The starting design is a 76-residue minibinder whose two helices lie against a nucleotidyltransferase domain-containing protein from Planctomycetota.

Target: MVSFDKSVLNKCKAAVKEIVPEAEIYLFGSRARGEAQEFSDYDILIIVDQNADLKLSEKILDQIYPIELETEAMISFVVQNRKEWESPLSRAMPFHKNIKREGIRI

Starting binder: MEEFDEEEIFKKIVGNLIDEIIAQIMHKIDKLKKRKDGSPEQIEKILKILFKKGIKYGKIVVEYIIVFLKLKKKKK

Predicted complex (target, then binder):
Amino acid sequence: MVSFDKSVLNKCKAAVKEIVPEAEIYLFGSRARGEAQEFSDYDILIIVDQNADLKLSEKILDQIYPIELETEAMISFVVQNRKEWESPLSRAMPFHKNIKREGIRI
Amino acid sequence: MEEFDEEEIFKKIVGNLIDEIIAQIMHKIDKLKKRKDGSPEQIEKILKILFKKGIKYGKIVVEYIIVFLKLKKKKK
């Protein structure tokens, strides 16, 4: 059962990989669960092996925003450093558990 | 250093999430300022997107705070 547009995801993947070629990228949220409504957000988790700082987030945002305008999709993203993502704090988060259970690698 | 230095990781993750929210807001504001012809519908759409992103990040930040406090309480 598909509740997401692969074209939107392919554009997001390409945009992120242009900036961070080694990024590990997941779709999550209602679209990953097959529960999305027509106007539901695309929720994207971006795991990187570098510091997840403001400079990186701004670069990714520059690439994501044109996709939102072109496709009229609402795209939210979260950038996480891999070591921090695998910490006990992050692993205890409902957010982390949801990715493990229902995240779709893109 | 303690295994997983939980406080340092917490500050880093929460700080980065807050920075991401600010960056997305400032980016959209900058785009609005550069528009020569902005329709009310386009402006409203962008503001709704900013609002939704703020709520989403805010919920994650709150969850990090709650989980961090629970983990700190368990270690006492």

The binder's first helix runs from the target's E84 and L89, past V79 and F77, to Y65. Its second crosses the target strand holding M74 to V78 and ends beside L89 and M93. Every structure and binding outcome here is computed, with nothing measured.

Each mutant is made from the baseline, the best design so far. Swaps name binder residues, and the partners they touch belong to the target.

## Mutant 1

Q: N16, in the first helix, hydrogen-bonds to the target's A52 backbone, while K45, in the second, has no regular partner. Is binding lost with N16→Q + K45→R?

A: No, it is predicted to be preserved. Q16 keeps the bond and rests against A52, and R45 grazes F39. Either amide seems to serve at 16. The baseline stays.

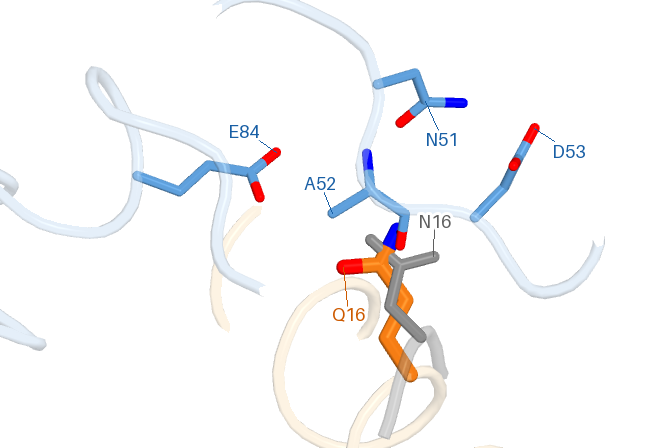
N16→Q near target N51, A52 and D53, with the old side chain gray, the new one orange and target residues blue. Only one of the repeated predictions is pictured each time, with dashes for its possible hydrogen bonds; the description keeps to bonds found in a majority of the models.

## Mutant 2

Q: E20 hydrogen-bonds to the target's S57 and V79 backbone. How does E20→Q compare with the baseline?

A: It outperforms it in the prediction and becomes the baseline. Q20 keeps the V79 bond and contact but drops S57. A neutral amide is probably easier to bury against a strand than a charged carboxylate.

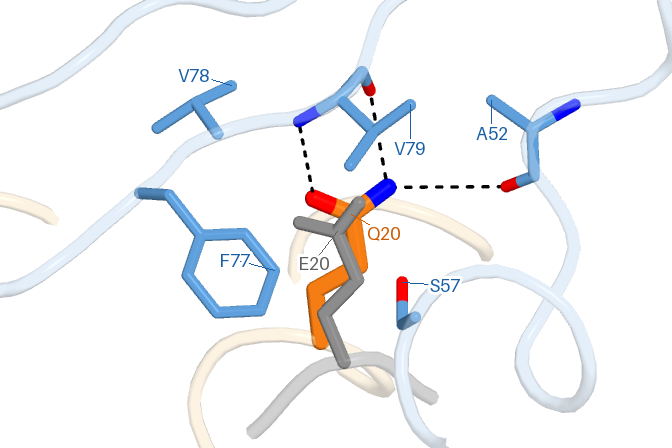
E20→Q beside target S57 and V79.

## Mutant 3

Q: L17 lies against target V78, and E63 against M93. Does L17→F + E63→T bind less well?

A: No, it is expected to bind about as well, and is not kept. F17 still meets V78 and T63 adds P94, while binder Y64 loses its bond to target S90. Gains and losses may cancel.

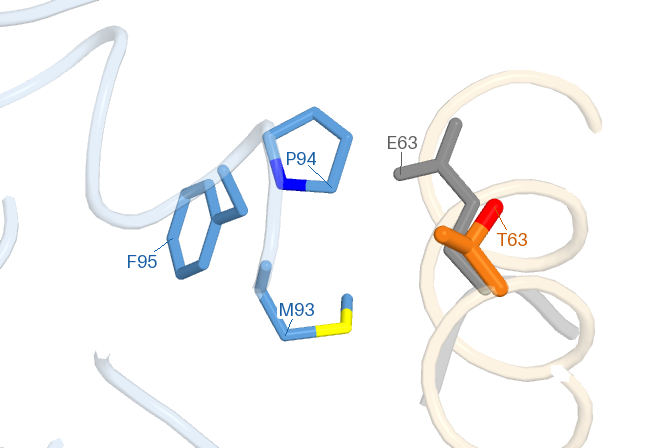
E63→T beside target M93 and P94.

## Mutant 4

Q: K31 leans on target Y65, and K45 has no lasting contact. Would K31→I + K45→R compromise the hold?

A: Unlikely; the modelled hold stays about the same, and so does the baseline. I31 touches Y65 and E68, and R45 brushes F39. The tyrosine ring seems content with either side chain's carbons.

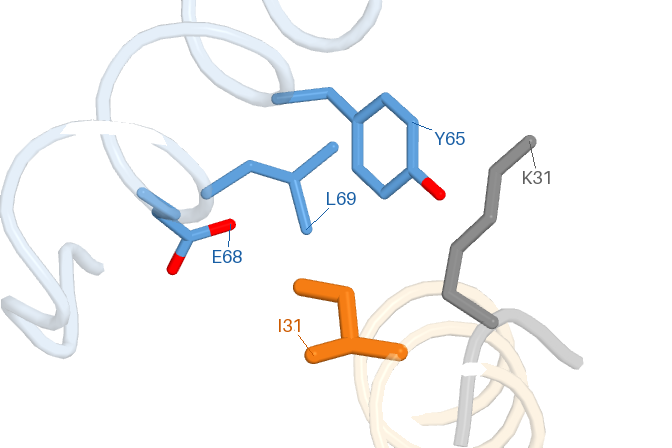
K31→I near target Y65 and E68.

## Mutant 5

Q: In the second helix, L50 grazes target M74, K53 bonds to S76, and Y64 covers L89 and M93 while bonding to S90. Is binding lost with L50→F + K53→H + Y64→H?

A: Yes, predicted binding falls sharply, and the mutant is dropped. F50 finds no partner, H53 keeps the S76 bond, and H64 retains only M93. Losing tyrosine's reach is a plausible cause, though it is not tested alone.

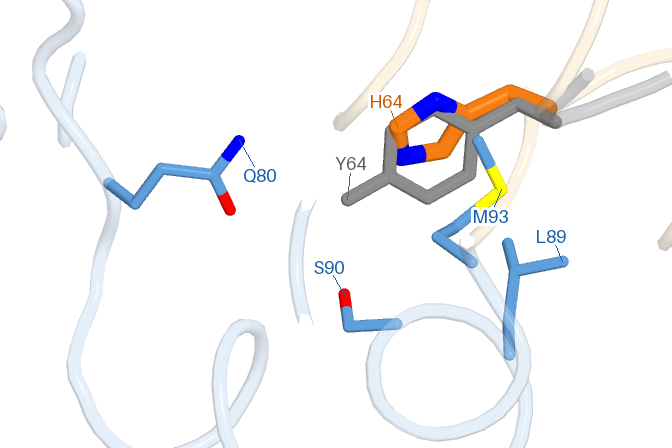
Y64→H among target L89, S90 and M93.

## Mutant 6

Q: K12 forms a salt bridge with target E84, and I49 sits against M74. How does K12→R + I49→H measure up?

A: It is predicted to beat the baseline, and both swaps carry forward. R12 keeps the bridge, and H49 adds a hydrogen bond to D41 without leaving M74. Binder N16 also gains a bond to target N51. The extra polar pairing may help, but neither swap can claim the credit.

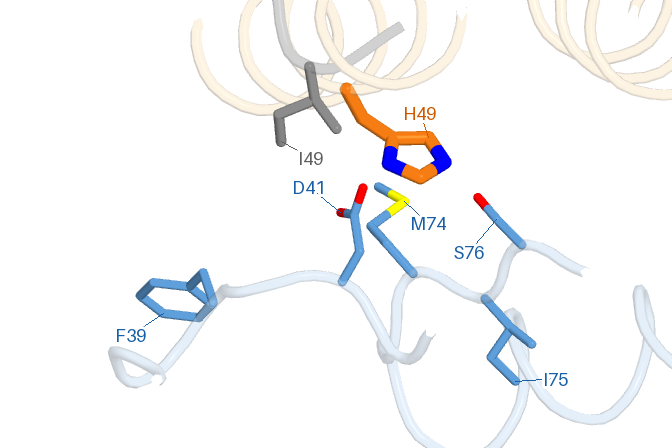
I49→H near target D41 and M74.

## Mutant 7

Q: L17 lightly touches target V78 and Q80, and Q20 bonds to the V79 backbone. Does L17→E + Q20→F bind less well?

A: Yes, far less well by prediction, so it is discarded. The binder cannot be placed reliably, leaving no contacts to read. Phenylalanine cannot make the amide's bond, and glutamate brings charge near a valine; either could be costly.

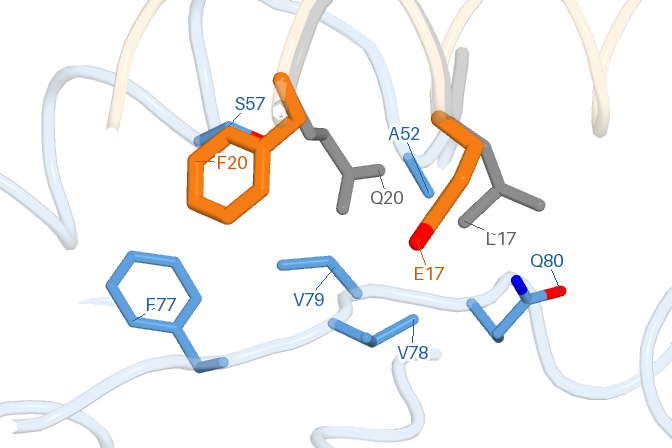
L17→E + Q20→F with target V78, V79 and Q80.

## Mutant 8

Q: I9 rests on target E84, and L17 skims V78 and Q80. Would I9→V + L17→P compromise the hold?

A: Yes, the computed hold weakens greatly, and the baseline stands. V9 meets L89 and P17 meets V78. Binder I13 shifts from E84 to L89 and S90, and N16 loses its bonds to N51 and A52. Proline lacks the backbone hydrogen a helix needs, so it may distort this stretch.

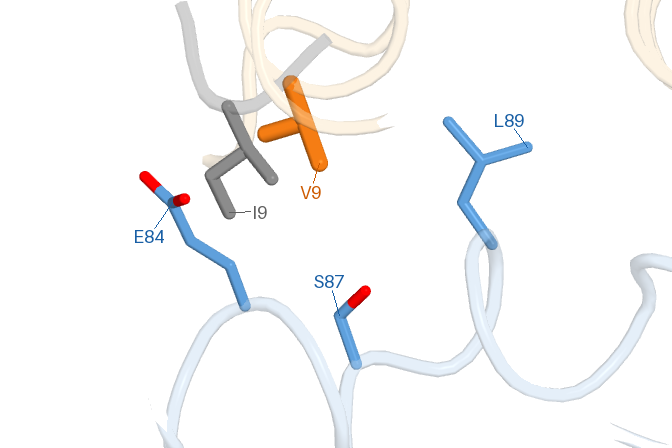
I9→V near target E84 and L89.

## Mutant 9

Q: I13, in the first helix, lies against target E84. Is binding lost with I13→H?

A: Yes, modelled binding declines steeply, and the swap is rejected. H13 still touches E84, but binder I9 and R12 no longer nestle against it, and N16 loses N51. The polar ring probably fits poorly where isoleucine sat, unsettling its neighbours.

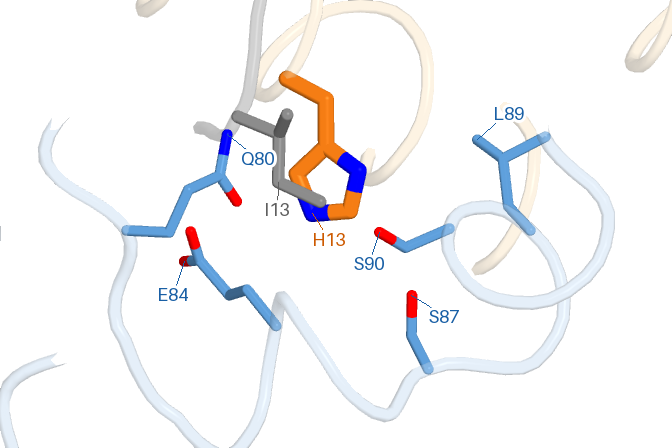
I13→H near target E84, L89 and S90.

## Mutant 10

Q: E6 in the first helix and G38 in the loop lack regular partners, while K45 now touches target M74. How does E6→L + G38→M + K45→R compare?

A: It comes out ahead in the prediction, and all three swaps are kept. L6 reaches L89, R45 lies against F39, and M38 stays off the target. Mutants 1 and 4 included K45→R without gain, which hints at the new leucine contact but does not isolate it.

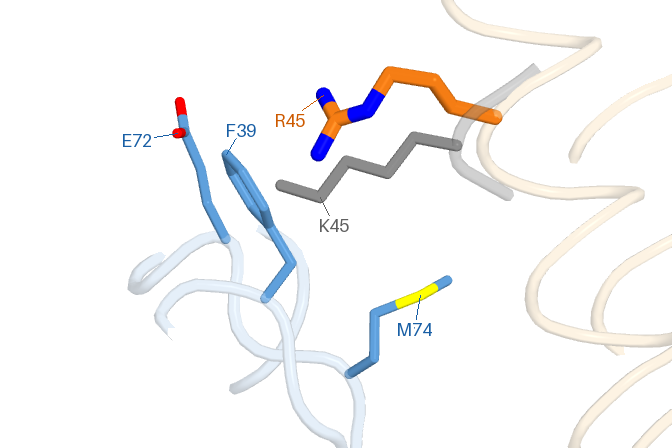
K45→R near target F39, E72 and M74.

## Mutant 11

Q: Late in the second helix, V67 meets target L89, A92 and M93, and F68 grazes L89. Does V67→R + F68→Y bind less well?

A: No, predicted binding is about equal, so nothing carries forward. R67 gives up L89 and M93 but bonds to the A92 backbone, and Y68 still grazes L89. The bond may offset the lost hydrophobic contact.

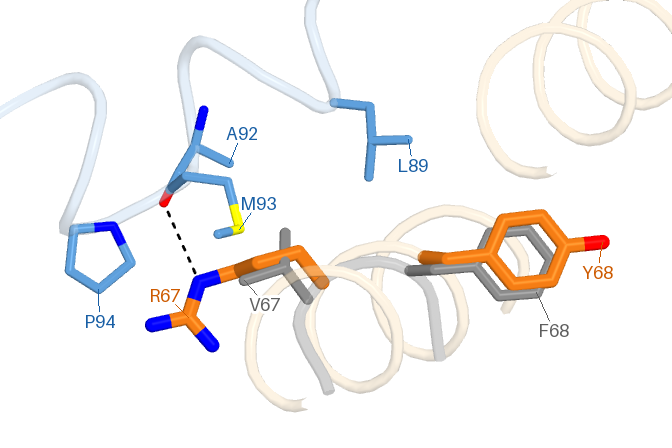
V67→R + F68→Y beside target L89, A92 and M93.

## Mutant 12

Q: F4 has no settled partner, and Q20 now bonds to the backbones of target A52 and V79. Would F4→H + Q20→P compromise the hold?

A: Yes, the predicted hold loosens, and the baseline remains. H4 stays unengaged, while P20 touches L54 and S57 and makes neither bond. Removing the amide and straining the helix are both likely costs.

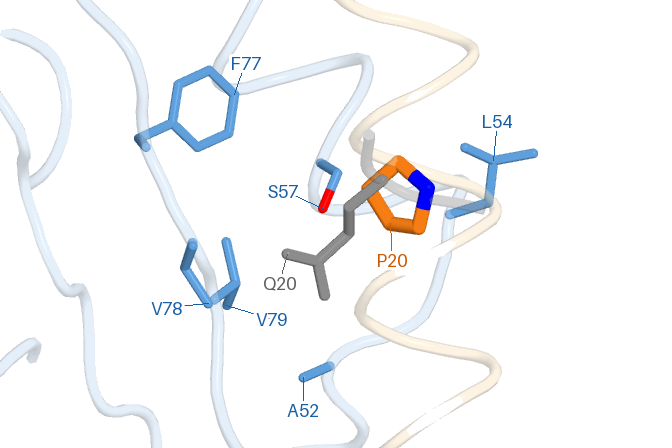
Q20→P among target A52, L54, S57 and V79.

## Mutant 13

Q: H49 currently sits against target F39 and M74. Is binding lost with H49→L?

A: No, it is preserved in the model, and H49 stays. L49 touches only M74. Covering that methionine may matter more here than the histidine's polar chemistry.

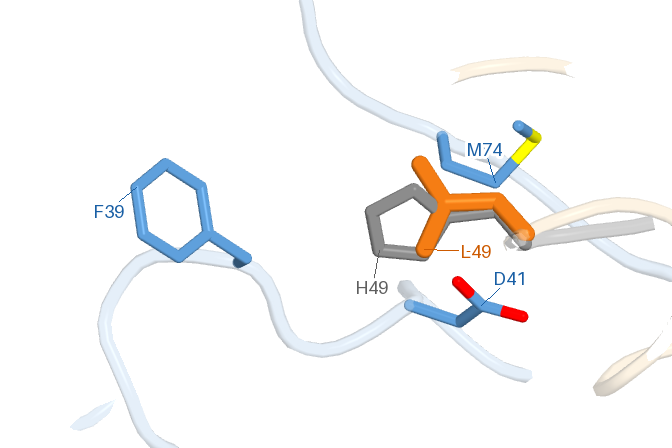
H49→L near target F39 and M74.

## Mutant 14

Q: R45 lies against target F39, Y64 spans L89, S90 and M93, and L71 touches L89. How does R45→V + Y64→K + L71→K compare?

A: It is predicted to fall far below the baseline and is dropped. No dependable bound arrangement emerges. Lysines facing the hydrophobic L89 patch are the likely trouble, although R45→V may contribute.

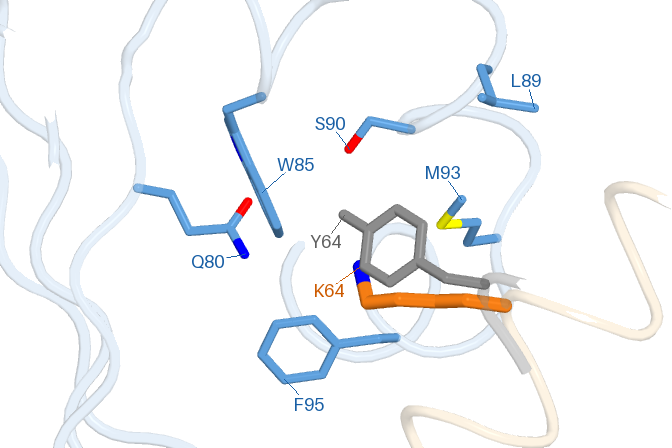
Y64→K with target L89, S90 and M93.

## Mutant 15

Q: Q20 bonds to the target backbone at A52 and V79, and Q24 bonds to it at F77 while touching L61. Does Q20→M + Q24→L bind less well?

A: Yes, it is expected to bind less well, and is not kept. M20 contacts S57, F77 and V78, and L24 only brushes L61. New salt bridges elsewhere apparently cannot replace the amides' backbone bonds.

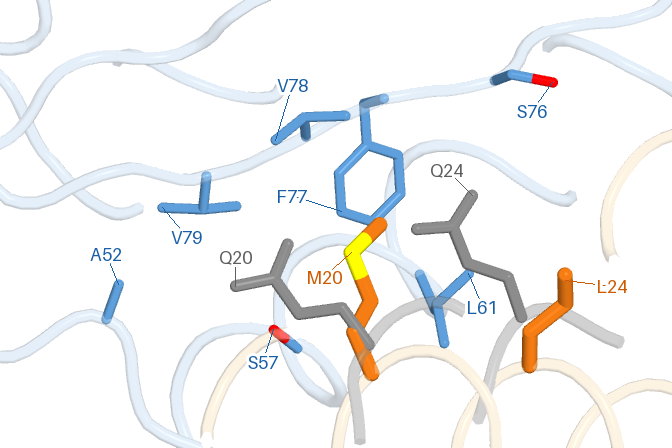
Q20→M + Q24→L along target S57, L61, F77 and V79.

## Mutant 16

Q: K31 leans on target Y65, and K56, in the second helix, forms a salt bridge with D43. Would K31→Q + K56→M compromise the hold?

A: Unlikely; the predicted hold tightens, making this the baseline. Q31 keeps Y65, M56 settles against F28 and D43, and binder E63 gains a bond to the F95 backbone. Methionine may suit that aromatic neighbour better than lysine, though the swaps are not separated.

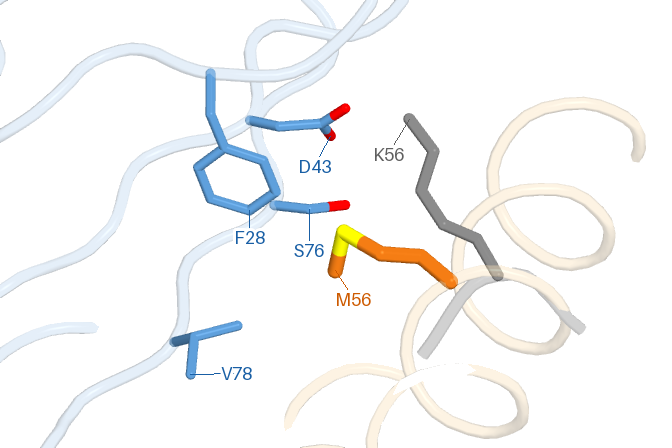
K56→M beside target F28 and D43.

## Mutant 17

Q: L17 skims target V78 and Q80, and Q24 touches L61 and F77, bonding to the latter's backbone. Is binding lost with L17→W + Q24→F?

A: Yes, computed binding declines, and the baseline holds. W17 reaches V78, Q80 and F95, but F24 merely grazes L61. As in mutant 15, the F77 bond disappears, which may outweigh the added contact.

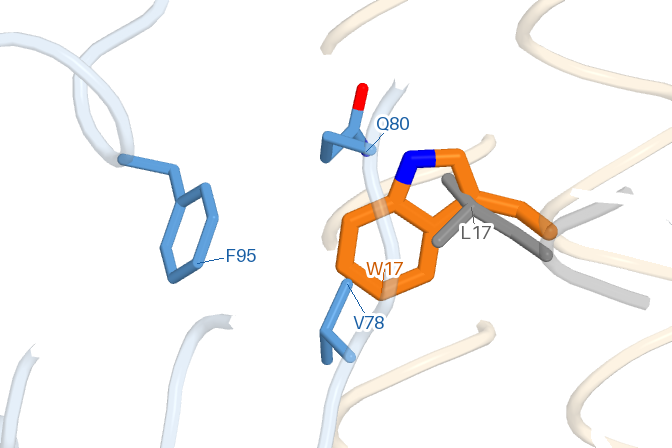
L17→W near target V78, Q80 and F95.

## Mutant 18

Q: In the first helix, F4 now touches target S87, and A23 only just reaches L54 and L61. How does F4→R + A23→L compare?

A: It outperforms the baseline in the prediction, and both swaps are kept. R4 makes no lasting contact, while L23 fits against L54, S57, E58 and L61. Leucine probably fills space that alanine left along this target helix, though it is never tried alone.

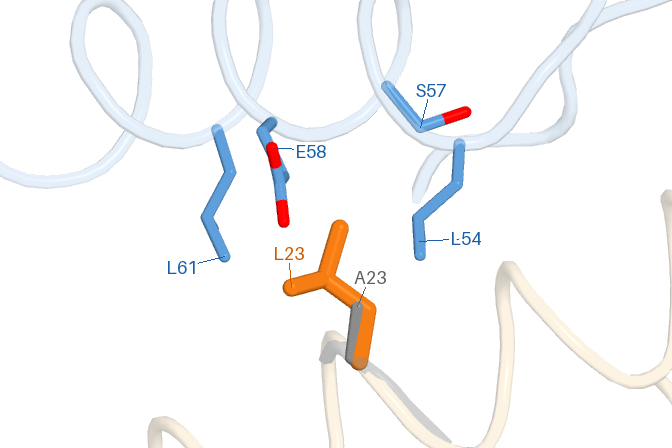
A23→L against target L54, S57, E58 and L61.

## The final design

Mutant 18 is the best overall, with a confidently modelled interface and far better predicted binding than the start. It carries F4→R + E6→L + K12→R + E20→Q + A23→L + K31→Q + G38→M + K45→R + I49→H + K56→M.

Final binder: MEERDLEEIFKRIVGNLIDQIILQIMHKIDQLKKRKDMSPEQIERILKHLFKKGIMYGKIVVEYIIVFLKLKKKKK

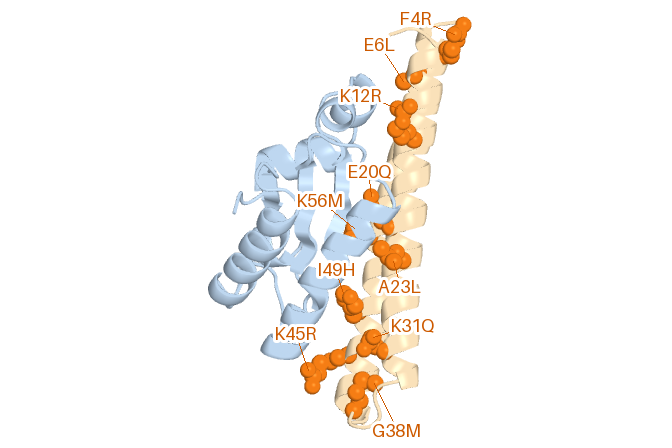
The final complex, with the target pale blue, the binder pale orange and side chains that differ from the start as orange spheres.

## What this target wants

The predictions favor hydrogen bonds to the target's strand backbone, flanked by hydrophobic contact. Binder Q20 and Q24 supply amides for V79 and F77, and Y57 also bonds to F77. At the target's L89 and M93 patch, the favored designs keep Y64 with nonpolar L6, F10 and L71. Near target E84, they keep I13 and a positive charge at 12.

Leucine at binder 23, facing L54 and L61, and methionine at 56, facing F28, each arrive in improved mutants, though with companion swaps. Binder positions 16, 31, 49, 63 and 67 look more forgiving.

The clearest single-swap lessons are to prefer glutamine over glutamate at 20 and to avoid histidine at 13. Combined swaps also argue against proline within the first helix, nonpolar replacements at 20 and 24, giving up Y64, and lysines facing the target's L89.